Improving a nanobody against a Paenibacillus protein

The target is a VOC domain-containing protein from Paenibacillus: MMNEKEATLIKPELGGYFLYVRDLKKAIQMYCSLFEFPVKEEEVLFGHLYFMPNGIIIDSNDMEGRPIPEWLPVSLKLSTTDINTAFNYVQELGFNIVYGIDRSPIVSWFLFKDPDGNTLMMCEDHK

The starting binder, a nanobody numbered sequentially: DVQLQASGGGSVQAGGSLRLSCVASQNIDSFRVMGWYRQVPGSQRERVALILRYGTMYAGSVEGRFTISRDNAKNSIYLQMNNLKPEDSAVYYCRAFRKTAYWGQGTQVTVSS

Predicted starting complex, target first:
Amino acid sequence: MMNEKEATLIKPELGGYFLYVRDLKKAIQMYCSLFEFPVKEEEVLFGHLYFMPNGIIIDSNDMEGRPIPEWLPVSLKLSTTDINTAFNYVQELGFNIVYGIDRSPIVSWFLFKDPDGNTLMMCEDHK
Amino acid sequence: DVQLQASGGGSVQAGGSLRLSCVASQNIDSFRVMGWYRQVPGSQRERVALILRYGTMYAGSVEGRFTISRDNAKNSIYLQMNNLKPEDSAVYYCRAFRKTAYWGQGTQVTVSS
């Protein structure tokens, strides 16, 4: 079966996801710890960009001195195989819980935020 | 069950140094996070320093003065505290996290001006 398509002008895949932070070094350590990646200082570009292996781009450009918002909508959904351990783990790393674990037969999830006010969802799918 | 034994507290004048030790009853390789917390009477425990699989984190008030380290062969973590200030006076607790957290007993640090 042929699955080839004519090339599109815009690739139908995400090139990456920008996650804006104020303290680049602190954020790199927090997010690398969250995903259990080694920190690779050589991957800092232009003094403000850090490219994680999973496509997240931590960026401090133009963020210094900006007020931290009280609320932001969910910007990124993460996955886990153990929602209870993940819930405790994000707090160990210094993330704050925004909304505690909601459990259903299909999915369990919670919301948490980093020091810059970025709000993330953690999900465990129960397929 | 995991047991953590903290030691090395004491009294010192401002500007002095102390080294805290925490020995675990199991291989510390199994913990995702270990670290030190401190508490003054009437306040909640506050995070001082963490050691993770890939790096360390410090409270801003101690960065540059305190160093957390790990010795897997001795199942131990340490907190080297330099240039101590009176506001560092507290009971210091060792903590280890795998799926849940385990706490050691406190060790008192008292810094005189």

Every structure and outcome here is a computer prediction, with nothing measured in a lab.

Problem. Binder Leu52 grazes the target, and binder Phe97 rests on target Asn88, Tyr89 and Glu92. Which way do leucine 52 to histidine and phenylalanine 97 to serine push binding?

Solution. Sharply downward, by prediction. His52 and Ser97 hydrogen-bond to target Ser33 and Glu92 respectively, which probably cannot repay the lost ring packing.

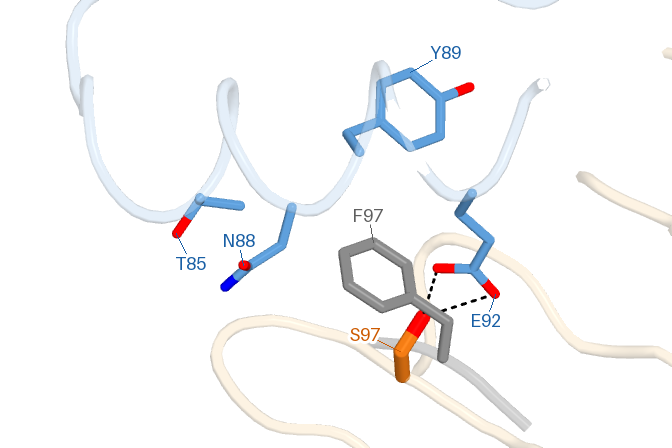
Phenylalanine 97 (gray) to serine (orange), with target Asn88, Tyr89 and Glu92 (blue). Throughout, dashed lines are the polar contacts of just the one model drawn; the text follows the consensus of the predictions, so the two can differ.

Problem. Binder Arg53 forms a salt bridge with target Glu36, and binder Gly55 brushes target Gln29. Is a variant with arginine 53 to serine, glycine 55 to tyrosine and phenylalanine 97 to leucine worth synthesizing?

Solution. No, it is predicted to bind far worse. No reliable pose emerges, so contacts cannot explain why.

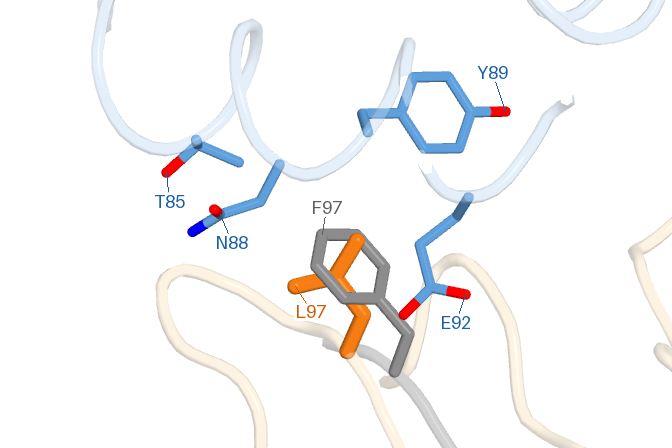
Phenylalanine 97 to leucine, with target Asn88, Tyr89 and Glu92.

Problem. Binder Arg98 skims target Thr85, and binder Lys99 salt-bridges target Asp82. Would glycine 55 to lysine, arginine 98 to proline and lysine 99 to tyrosine be an upgrade?

Solution. No, a large predicted downgrade. The binder's placement is uncertain, though tyrosine cannot supply lysine's positive charge.

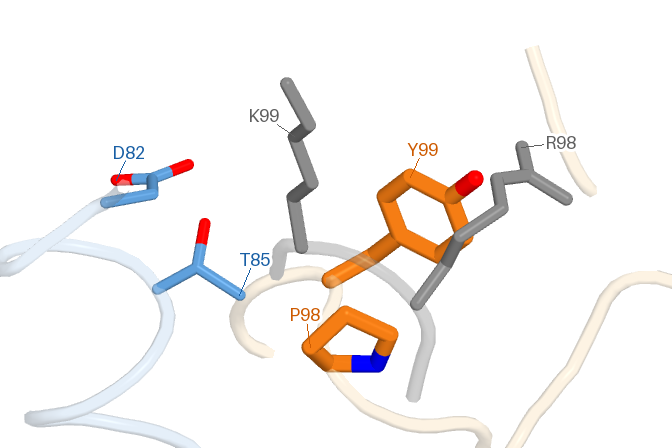
Lysine 99 to tyrosine and arginine 98 to proline, overlaid on the earlier pose, with target Asp82 and Thr85.

Problem. At those same contacts, which way do arginine 98 to asparagine and lysine 99 to proline move binding?

Solution. Downward, as modelled. Binder Asn98 finds no lasting contact, and Pro99 lies against target Thr85. Losing the salt bridge is the likely cost.

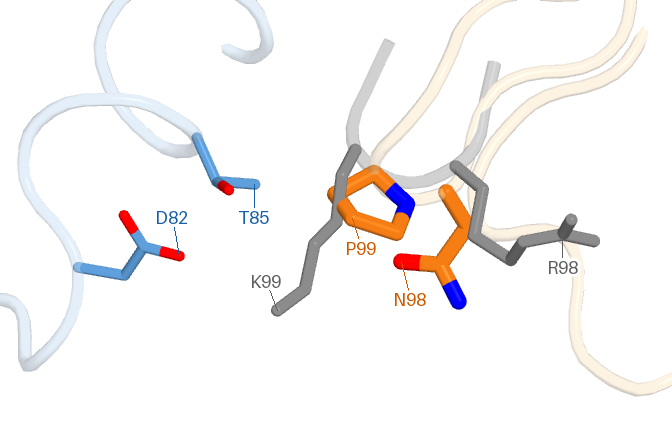
Lysine 99 to proline and arginine 98 to asparagine, with target Asp82 and Thr85.

Problem. Binder Met57 sits against target Gln29 and Met30. Is methionine 57 to isoleucine with lysine 99 to arginine worth making?

Solution. No, weaker binding is expected. Ile57 makes only faint contacts, and Arg99 has a backbone hydrogen bond to target Asn88 but no bridge to Asp82. Positive charge alone apparently does not secure that pairing.

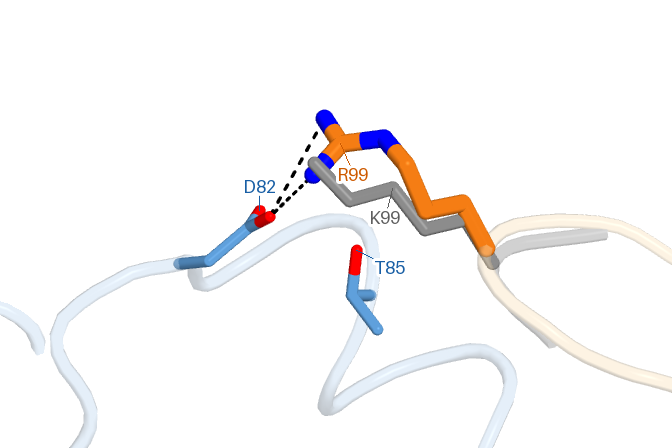
Lysine 99 to arginine, with target Asp82 and Thr85.

Problem. Binder Thr56 grazes target Gln29, while the binder's Arg53 bridge and Phe97 packing remain. Suppose someone swaps in arginine 53 to lysine, threonine 56 to glutamine and phenylalanine 97 to methionine. Is that an upgrade?

Solution. Yes, a predicted upgrade, and this becomes the best design so far. Met97 keeps the ring's three partners, Lys53 gives up the bridge, and Gln56 stays marginal. Binder Val33 and Tyr37 gain contacts with target Glu92, as does binder Leu52 with target Ser33. Flexible methionine may let the surfaces settle closer, though no replacement is isolated.

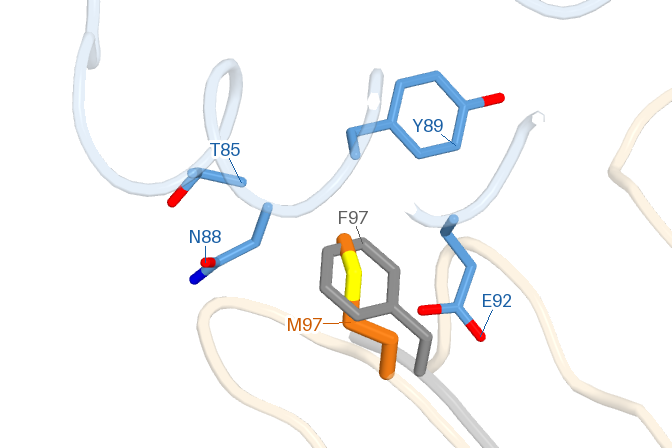
Phenylalanine 97 to methionine, with target Asn88, Tyr89 and Glu92.

Problem. Binder Tyr54 covers target Glu36, Phe37 and Pro38, with a backbone hydrogen bond to Gln29. Where do tyrosine 54 to glycine and glycine 55 to tyrosine send binding?

Solution. Far downward in the prediction, with no dependable pose. A ring one position along probably cannot stand in for the original.

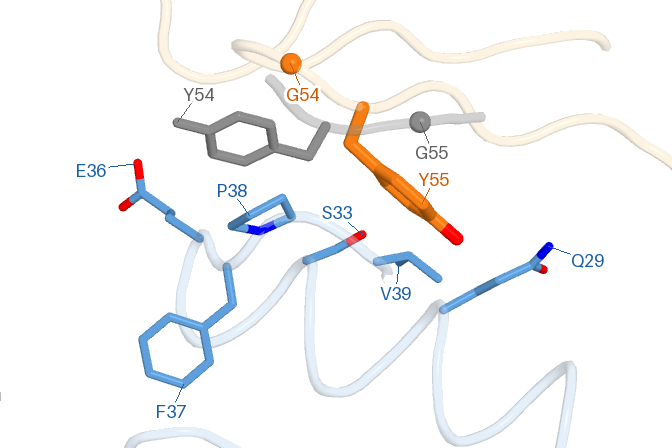
Tyrosine 54 to glycine and glycine 55 to tyrosine, with target Gln29, Glu36, Phe37 and Pro38.

Problem. Binder Arg32 salt-bridges target Glu36 and leans on Tyr89. Is arginine 32 to lysine, with tyrosine 54 to arginine and arginine 98 to asparagine, worth synthesizing?

Solution. No, computed binding is much worse. Lys32 keeps both contacts and Asn98 is peripheral, but Arg54 retains only target Glu36. Despite gains elsewhere, uncovering target Phe37 and Pro38 probably hurts.

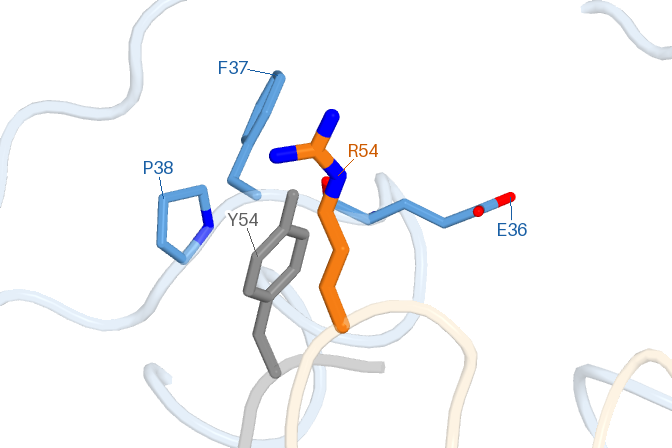
Tyrosine 54 to arginine, with target Glu36, Phe37 and Pro38.

Problem. Binder Val33 nestles against target Tyr89 and Glu92. Binder Gln56 brushes target Gln29, and binder Met57 meets target Gln29 and Leu93. Would valine 33 to tyrosine, glutamine 56 to tryptophan and methionine 57 to asparagine be an upgrade?

Solution. No, a steep predicted downgrade. Crowding at binder position 33 is plausible, but there is no trustworthy pose to check.

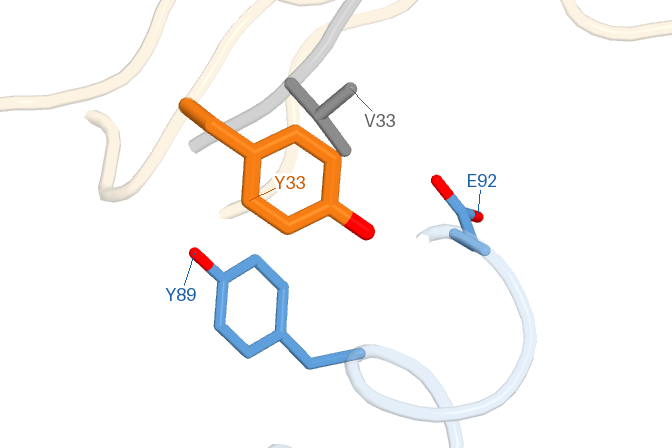
Valine 33 to tyrosine, with target Tyr89 and Glu92.

Problem. Binder Gly55 only skims target Gln29, and binder Ala101 has no stable contact. Which way do glycine 55 to leucine and alanine 101 to proline push binding?

Solution. Upward, by prediction, and both carry forward. Leu55 lightly touches target Gln29, Cys32, Ser33 and Val39, and Pro101 grazes target Asn88 and Glu92. Other contacts come and go, with binder Glu63 gaining a salt bridge to target Lys25. Proline may stiffen its loop, but the contacts offer no clear explanation.

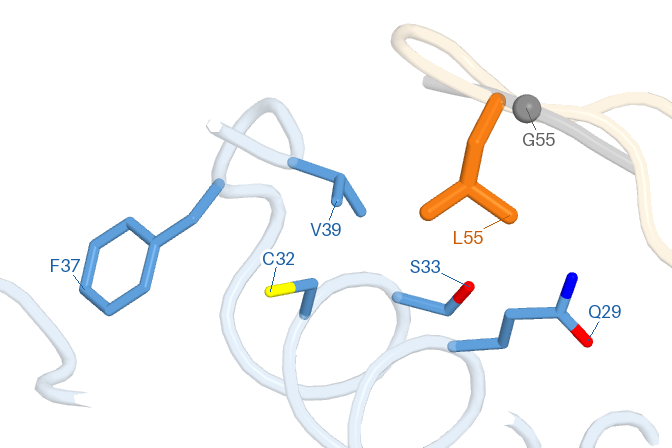
Glycine 55 to leucine, with target Gln29, Cys32, Ser33 and Val39.

Problem. Binder Leu50 and Pro101 both brush target Glu92. Is leucine 50 to arginine with proline 101 to glutamine worth making?

Solution. No, far weaker binding is expected. Gln101 holds no contact. Arg50 salt-bridges target Glu92, but binder Tyr37 and Arg47 lose their hydrogen bonds in that area, suggesting that the newcomer displaces better partners.

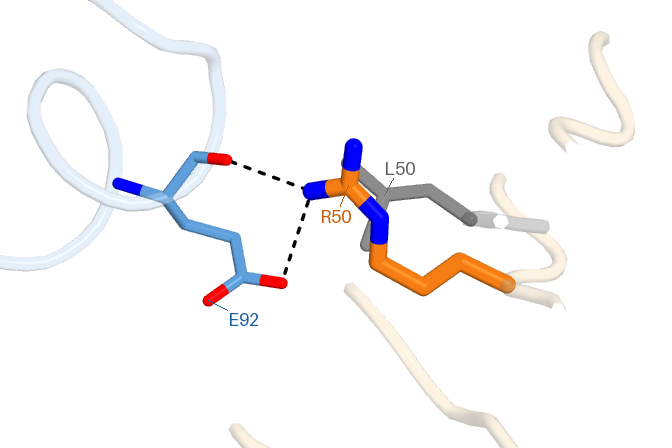
Leucine 50 to arginine, with target Glu92.

Problem. Binder Ile28 has no regular target partner, and Leu55 has only light contacts. Would isoleucine 28 to valine and leucine 55 to asparagine be an upgrade?

Solution. Yes, a computed upgrade, and both join the best design so far. Asn55 hydrogen-bonds to target Ser33 and the backbone of Phe37 and Val39, and fits against Pro38 and Val39. Binder Val28 stays uninvolved, so the small amide's match to exposed backbone is the likelier cause, though it is not tested alone.

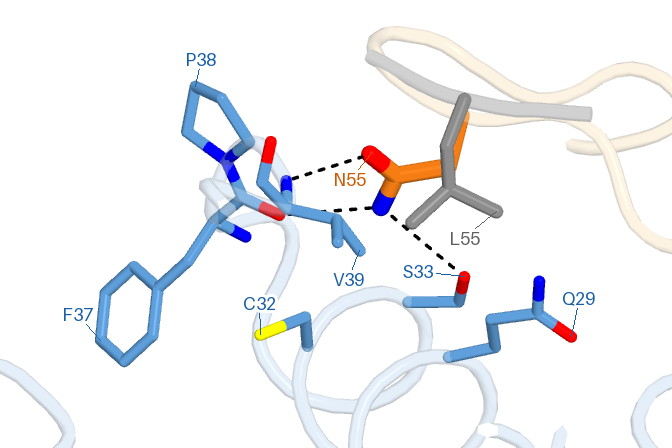
Leucine 55 to asparagine, with target Ser33, Phe37, Pro38 and Val39.

Problem. Binder Asn55 holds that network, and Arg98 still skims target Thr85. Where do asparagine 55 to proline and arginine 98 to isoleucine send binding?

Solution. Steeply downward, as modelled. Ile98 remains marginal. Pro55 rests on target Ser33 and Val39 but makes none of the hydrogen bonds, probably the main loss.

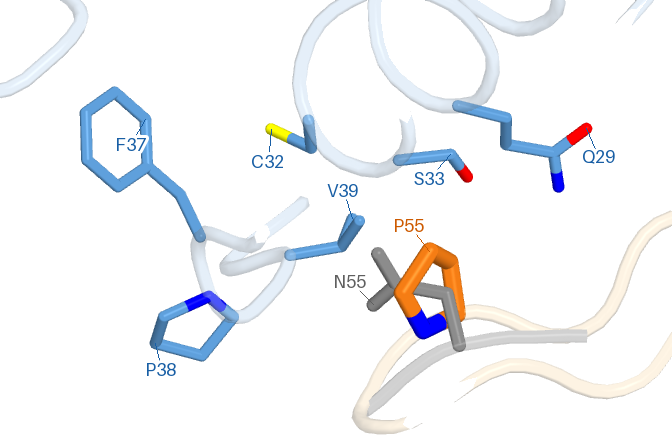
Asparagine 55 to proline, with target Ser33, Phe37, Pro38 and Val39.

Problem. Binder Arg32 and Arg95 salt-bridge target Glu36 and Glu92 respectively, while binder Pro101 touches lightly. Are arginine 32 to histidine, arginine 95 to lysine and proline 101 to tyrosine worth synthesizing together?

Solution. No, predicted binding falls. Lys95 keeps its bridge but not its packing, and Tyr101 engages target Asn88. Binder His32 lies on target Thr85 and Tyr89 without bridging Glu36, a likely cost of a mostly neutral side chain.

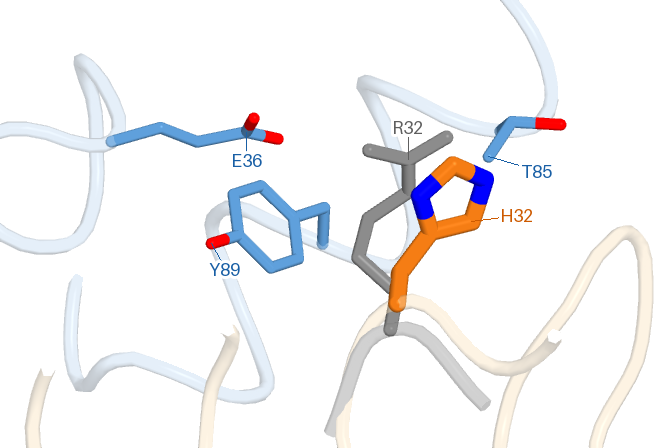
Arginine 32 to histidine, with target Glu36, Thr85 and Tyr89.

Problem. Beside the peripheral Arg98, binder Lys99 bridges target Asp82 and has a backbone hydrogen bond to Asn88. Would arginine 98 to glycine and lysine 99 to methionine be an upgrade?

Solution. No, a predicted downgrade. Both new residues merely graze the target. Methionine has roughly lysine's length without its charge, again suggesting that the bridge matters.

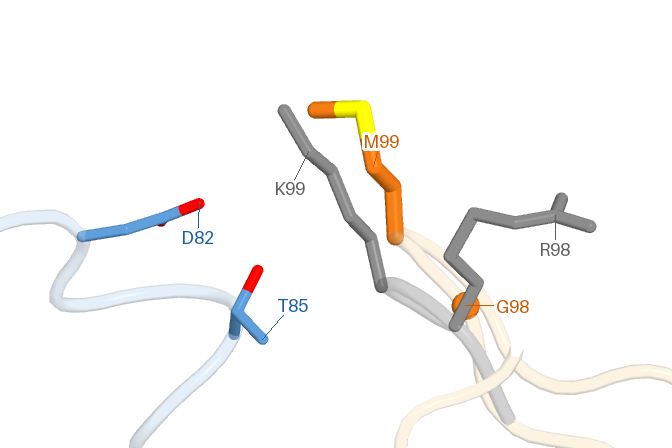
Lysine 99 to methionine and arginine 98 to glycine, with target Asp82 and Thr85.

Problem. Binder Leu50 now rests on target Leu93, and binder Tyr58 makes no consistent contact. Which way do leucine 50 to tyrosine and tyrosine 58 to valine push binding?

Solution. Far downward, by prediction. Tyr50 adds a hydrogen bond to the backbone of target Leu93, but binder Tyr54 and Met57 lose some packing. The larger ring may shift their loop.

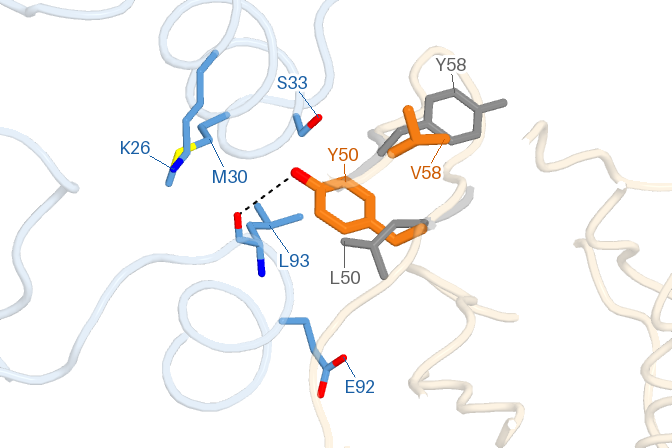
Leucine 50 to tyrosine and tyrosine 58 to valine, with target Met30, Glu92 and Leu93.

The best design overall, predicted to bind far better than the start, carries Val28, Lys53, Asn55, Gln56, Met97 and Pro101: DVQLQASGGGSVQAGGSLRLSCVASQNVDSFRVMGWYRQVPGSQRERVALILKYNQMYAGSVEGRFTISRDNAKNSIYLQMNNLKPEDSAVYYCRAMRKTPYWGQGTQVTVSS

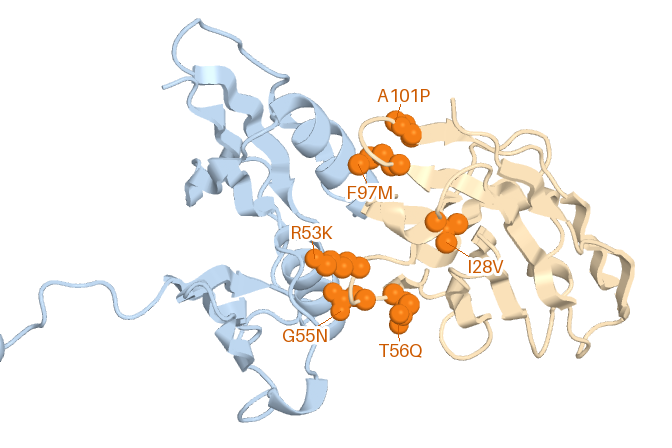
The final complex, with the target pale blue, the binder pale orange and the changed side chains as orange spheres.

Against the target helix bearing Asn88, Tyr89, Glu92 and Leu93, the predictions favor compact or flexible hydrophobic side chains, the binder's Val33, Leu50, Leu52 and Met97, supported by hydrogen bonds from its Tyr37 and Arg47. At the target loop from Glu36 to Val39, they favor an aromatic ring at binder position 54 and a small amide at 55, with binder Met57 covering target Gln29 and Met30 nearby. Binder Arg32, Arg95 and Lys99 pair with target Glu36, Glu92 and Asp82, and binder Glu63 with target Lys25.

The predictions disfavor variants that enlarge binder positions 33 or 50, put serine or leucine at 97, remove the ring at 54, or give up the bridges at 32 and 99, although every trial combines replacements. A new hydrogen bond or salt bridge seems a poor trade when it unseats several established contacts.